Interviewer: What surface does this nanobody cover on its target, a bacterial DUF6194 domain-containing protein?

Designer: A patch of strands, loops and a little helix, mixing aromatic side chains with methionines, prolines and charged residues.

Interviewer: The target sequence is: MTEDEIRRLLSGSPSVQVQVATCGDGSPEMAWGDTFFFTRDEHGMARKMPFATIVTKDYRGFDMASKLDRGGLFRLNIELGREAFTELFGFAPRELEKRRGDIDYAALDIWFPHPIYGAQGWSSIINPSSASAERAKALLALARERSLKRGG

The starting binder is: QVQLVESGGALVQPGGSLRLSCAASGFTYFLSFIRWYRQAPGKEREWVATIPDVGDIAAYEDSVKGRFTISRDDARNTVYLQMNSLKPEDTAVYYCAKHWWDSDKRLLRESWGQGTQVTVSS

How should we read what follows?

Designer: Every structure and outcome is computed, with no experiment behind it. Numbering runs sequentially along each chain, without an antibody scheme. Each round makes swaps in the best binder so far, the incumbent, and is judged against it.

Interviewer: What comes of tryptophan in place of Phe30 in CDR1, with glutamate in place of Asp104 in CDR3?

Designer: This design is predicted to bind better and becomes the incumbent. Phe30 has no stable partner, whereas Trp30 rests against the target's Met49, Pro50, Tyr117 and Trp122. Glu104 gives up a salt bridge to target Lys48. The larger ring plausibly outweighs that loss, though the swaps aren't separated.

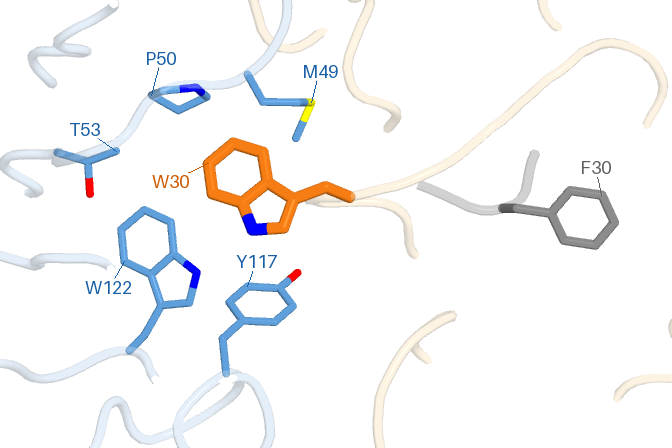
Tryptophan (orange) in place of Phe30 (gray), with target Met49, Pro50, Tyr117 and Trp122 (blue). Dashes in these pictures mark polar contacts in a single prediction; the description keeps to bonds found in a majority of the models.

Interviewer: What about tyrosine in place of both Leu31 and Arg35, leucine in place of Trp101, and tryptophan in place of Ser103?

Designer: That underperforms badly in silico, with no reliable pose. In the incumbent's CDR3, Trp101 lies against target Phe36, Phe38, Met49 and Pro50 and hydrogen-bonds to the Lys48 backbone. Leucine lacks both the broad ring and its NH, one possible cause among several.

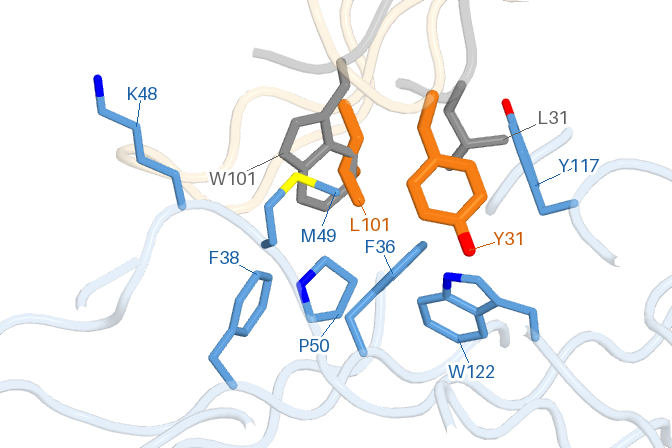
Tyrosine in place of Leu31 and leucine in place of Trp101, with target Phe36, Phe38 and Tyr117.

Interviewer: And tryptophan in place of His99, in CDR3?

Designer: It is predicted to bind far worse. Histidine touches target Pro28 and Met30, and tryptophan also reaches Tyr59 and Phe62. But the binder shifts, and its Trp30 leaves target Met49, Pro50 and Tyr117. Extra bulk here seems to cost packing elsewhere.

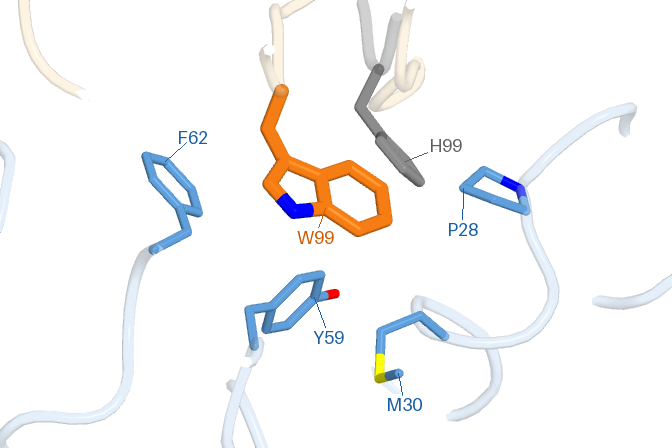
Tryptophan in place of His99, with target Pro28, Met30, Tyr59 and Phe62.

Interviewer: How about lysine in place of Arg35 in CDR1, and arginine in place of Thr50 in CDR2?

Designer: The pair is predicted to be severely damaging, leaving the binder's placement uncertain. Arg35 normally hydrogen-bonds to the backbone of target Arg60, while Thr50 sits against target Gly61. Lysine may miss that bond, and a long arginine may crowd the loop.

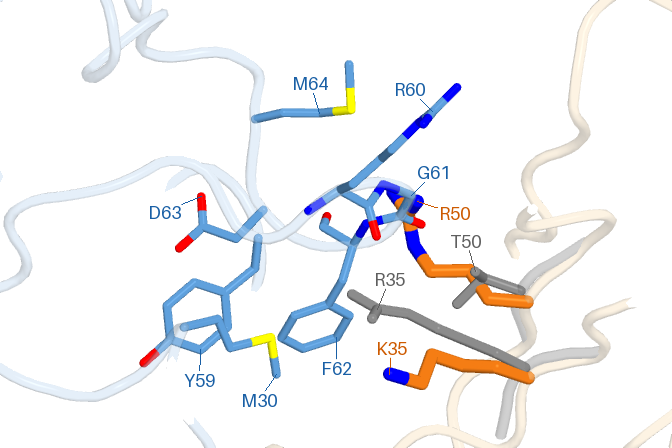
Lysine in place of Arg35 and arginine in place of Thr50, overlaid on the incumbent's pose by target Arg60 and Gly61.

Interviewer: What does asparagine in place of Arg106 do?

Designer: It underperforms by a wide margin in silico. This CDR3 position keeps its backbone bond to target Gln19 and its contact with Phe38, but loses packing on target Ala46 and hydrogen bonds to the Ala46 and Arg47 backbones. Asparagine is probably too short to reach them.

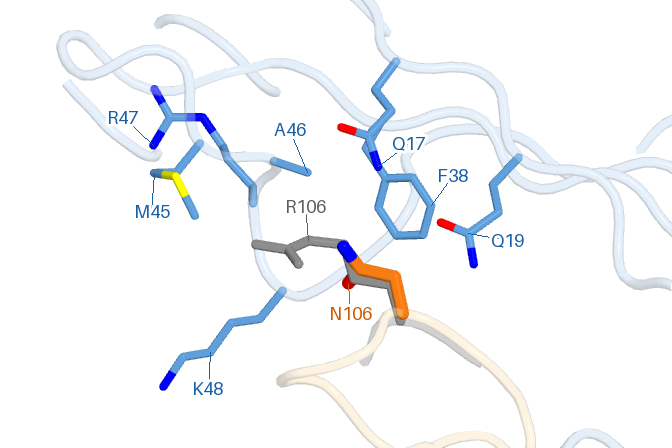
Asparagine in place of Arg106, with target Gln19, Phe38, Ala46 and Arg47.

Interviewer: Now tyrosine in place of Trp30, aspartate in place of Phe33, histidine in place of Arg106, and isoleucine in place of Leu107?

Designer: Predicted binding is much worse, and no dependable complex emerges. Aspartate would put a charge where Phe33 meets the target's nonpolar Met30 and Phe62, and positions 30 and 106 both lose reach. The blame can't be apportioned.

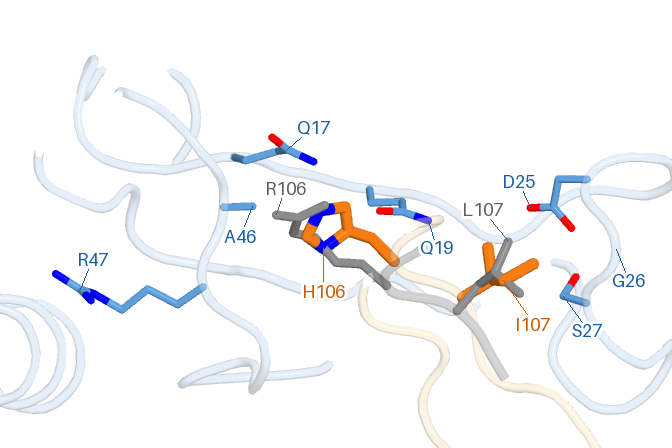
Histidine in place of Arg106 and isoleucine in place of Leu107, with target Gln19, Asp25 and Ala46.

Interviewer: And isoleucine in place of Leu107 with alanine in place of Arg109, both in CDR3?

Designer: They are predicted to be highly damaging. Position 107 moves from target Asp25 to Gly26, and alanine loses arginine's glancing contact with target Gly26 and Pro28. The binder's Lys105 also drops its backbone bond to target Gln19, suggesting the loop sits differently.

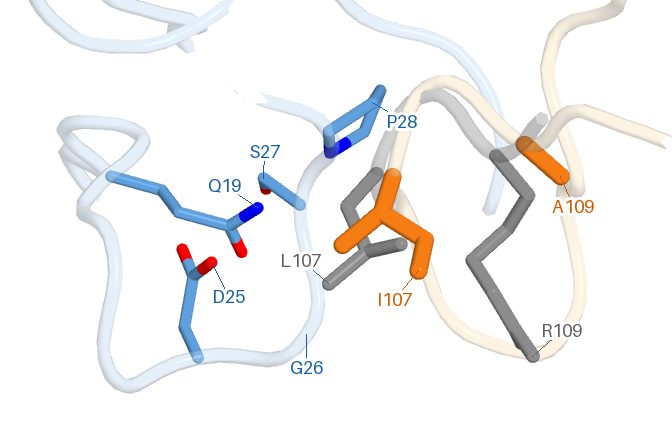
Isoleucine in place of Leu107 and alanine in place of Arg109, with target Asp25, Gly26 and Pro28.

Interviewer: What about tyrosine in place of both Leu31 and Trp101?

Designer: This round underperforms heavily in silico, without a trustworthy pose. Leu31 bonds to target Tyr117 through its backbone, which tyrosine could also do. Either the new ring at 31 fits poorly, or tyrosine may fail to match tryptophan's spread over target Phe36 and Phe38.

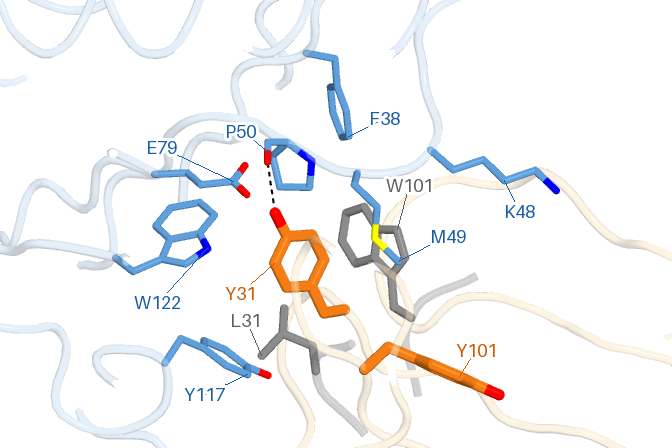
Tyrosine in place of Leu31 and Trp101, with target Phe38, Pro50 and Tyr117.

Interviewer: Glutamine in place of Ser32, with serine in place of Trp101?

Designer: That is predicted to bind far worse, with no clear binding mode. Ser32 only grazes target Tyr117, so the likelier cause is serine leaving the nonpolar patch beneath Trp101 uncovered.

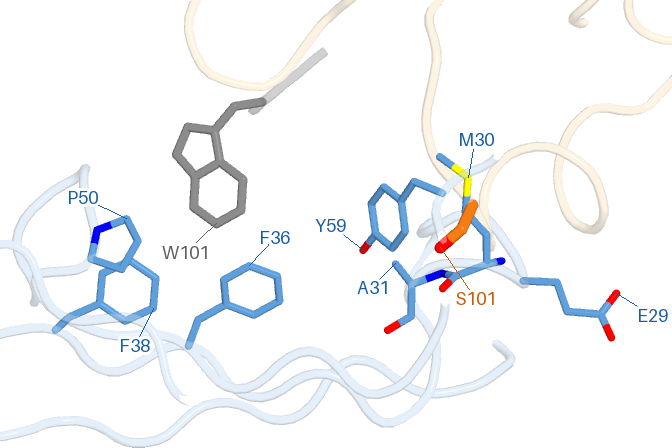
Serine in place of Trp101, overlaid on the incumbent's pose by target Phe36, Phe38 and Pro50.

Interviewer: Next, phenylalanine in place of Trp30, aspartate in place of Pro52, glycine in place of Arg106, and threonine in place of Leu107?

Designer: The set is predicted to be very damaging, and its pose is unresolved. Glycine removes the side chain reaching target Ala46 and Arg47, aspartate brings charge to proline's contact with target Phe62, and the ring at 30 shrinks. Any could contribute.

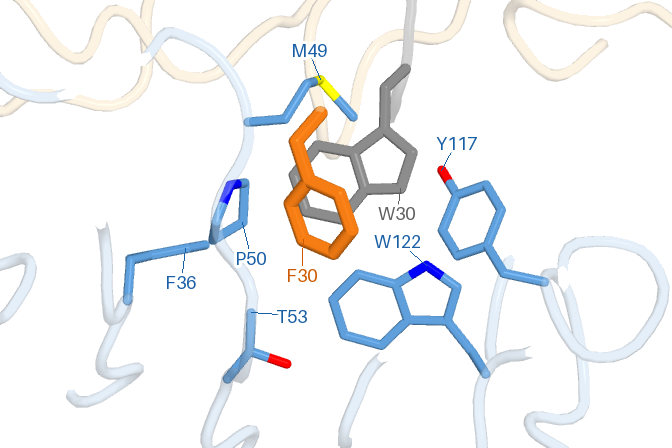
Phenylalanine in place of Trp30, with target Met49, Pro50, Tyr117 and Trp122.

Interviewer: And tyrosine in place of Arg35, arginine in place of Trp101, threonine in place of Leu108, and phenylalanine in place of Glu110?

Designer: In silico it underperforms greatly, yielding no credible arrangement. Arginine would carry charge onto Trp101's nonpolar footprint, and threonine offers less hydrocarbon where Leu108 meets target Pro28, Ala31 and Tyr59. Neither effect is isolated.

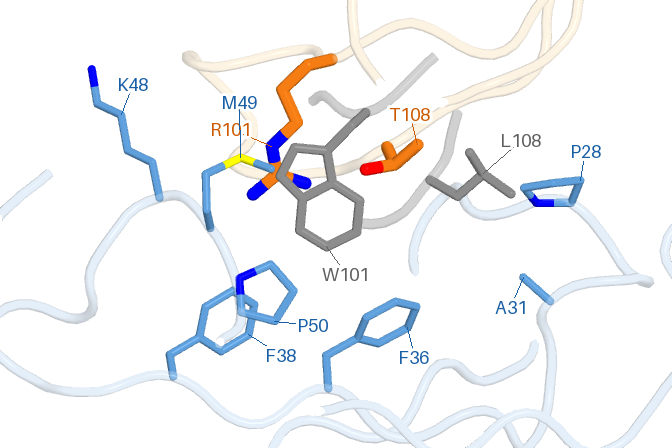
Arginine in place of Trp101 and threonine in place of Leu108, overlaid on the incumbent's pose by target Pro28, Phe36 and Phe38.

Interviewer: What about methionine in place of Leu31, phenylalanine in place of His99, arginine in place of Lys105, and proline in place of Leu108?

Designer: Together they outperform the incumbent in silico, and all carry forward. Met31 keeps the backbone bond to target Tyr117 and adds packing on Phe36 and Tyr59. Phe99 adds target Tyr59 to Pro28 and Met30. Pro108 trades target Tyr59 for Phe36, and Arg105 retains the backbone bond to target Gln19. Fuller coverage of the aromatics probably helps, even though binder Arg35 loses its hydrogen bond.

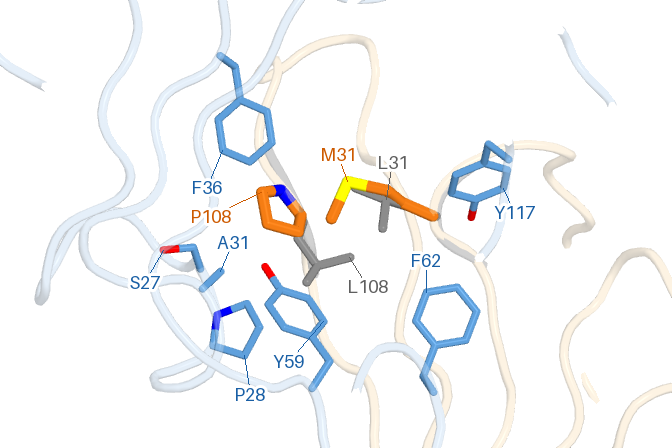
Proline in place of Leu108 and methionine in place of Leu31, with target Pro28, Phe36 and Tyr59.

Interviewer: Then isoleucine in place of Phe99?

Designer: It is predicted to bind worse. Isoleucine keeps target Pro28 but loses Met30 and Tyr59. Considered alongside tryptophan, this suggests the site suits a medium-sized ring, long enough to span it without displacing the binder.

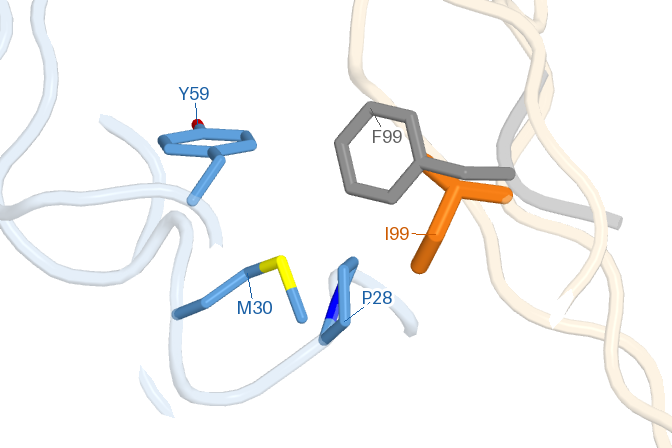
Isoleucine in place of Phe99, with target Pro28, Met30 and Tyr59.

Interviewer: How about arginine in place of Ser32, leucine in place of Phe33, glycine in place of Ser103, and tyrosine in place of Arg105?

Designer: These swaps are predicted to be strongly damaging. Leu33 holds target Phe62 but loses Tyr59, Gly103 merely brushes target Lys48, and Arg32 finds no lasting partner. Tyr105 preserves the backbone bond. Binder Trp30 also loses target Phe36, Pro50 and Thr53, so loosened CDR1 packing may be responsible.

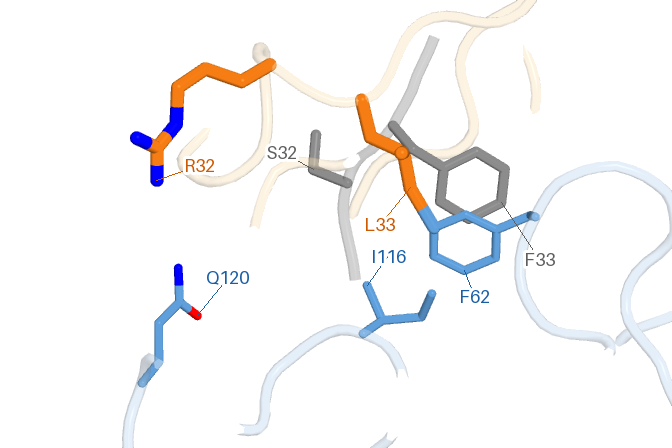
Leucine in place of Phe33 and arginine in place of Ser32, with target Phe62, Ile116 and Gln120.

Interviewer: And valine in place of Leu107, with glutamate in place of Arg109?

Designer: The pair underperforms in silico. The shorter valine keeps target Asp25 but loses Gln19 and Ala21. Glutamate forfeits the hydrogen bond that Arg109 now makes to the backbone of target Gly26, and binder Arg105 loses its bond to target Gln19. This edge of CDR3 appears to slacken.

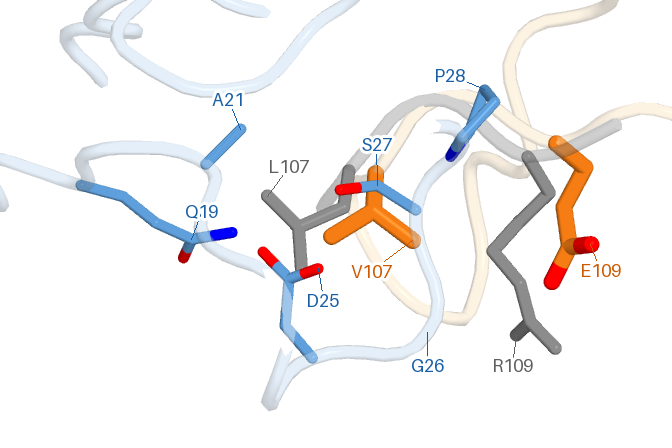
Valine in place of Leu107 and glutamate in place of Arg109, with target Gln19, Ala21, Asp25 and Gly26.

Interviewer: What does alanine in place of Pro52 do in CDR2?

Designer: It is predicted to be advantageous and is kept. Both residues touch target Phe62, so the local contact doesn't explain it. Elsewhere, binder Val54 gains target Phe62, binder Tyr29 gains packing on target Tyr117, and binder Arg35 recovers its bond to target Arg60, though Trp30 leaves target Phe36. Removing proline's ring may let the loops settle.

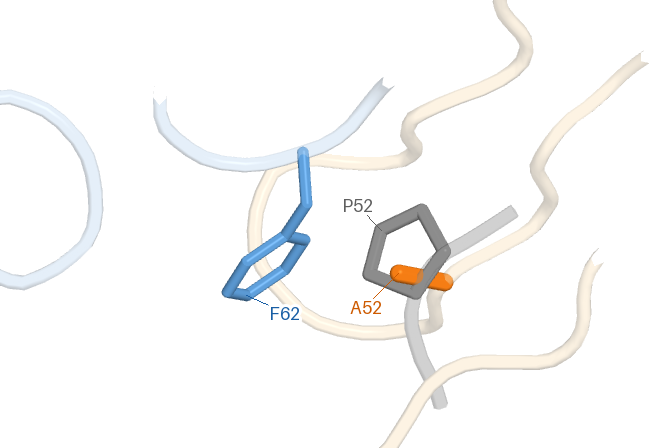
Alanine in place of Pro52, with target Phe62.

Interviewer: Which design is best overall?

Designer: That one, with a confidently modelled interface and far better predicted binding than the start. It carries Trp30, Met31, Ala52, Phe99, Glu104, Arg105 and Pro108: QVQLVESGGALVQPGGSLRLSCAASGFTYWMSFIRWYRQAPGKEREWVATIADVGDIAAYEDSVKGRFTISRDDARNTVYLQMNSLKPEDTAVYYCAKFWWDSERRLPRESWGQGTQVTVSS

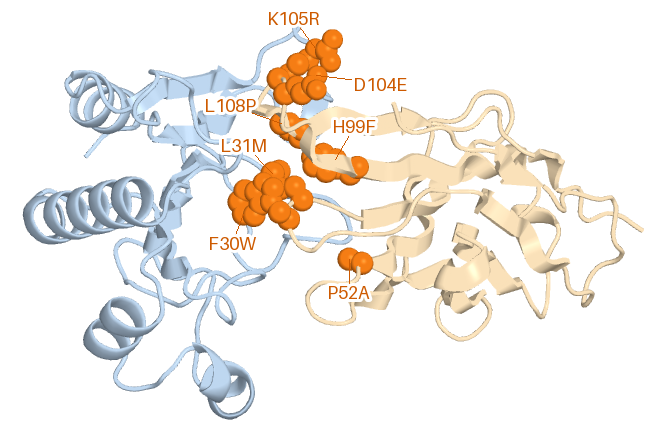
The whole complex, with the target pale blue, the binder pale orange, and side chains that differ from the start as orange spheres.

Interviewer: So what does this target want from a binder?

Designer: The predictions favor fitted nonpolar packing, edged by hydrogen bonds to the target's backbone. Single swaps give the firmest guidance: phenylalanine at binder position 99 against target Pro28, Met30 and Tyr59, a long arginine at 106 reaching target Ala46 and Arg47, and alanine over proline at 52.

Grouped swaps more tentatively support tryptophans at binder positions 30 and 101, both against target Pro50, with the binder's Met31, Phe33 and Pro108 covering nearby aromatics. They also favor keeping its Arg35, Thr50, Leu107 and Arg109 along the target's loops.

The predictions disfavor shrinking these anchors, putting charge on the nonpolar patches, or overfilling position 99, where a residue can touch more of the target and still leave a poorer interface overall.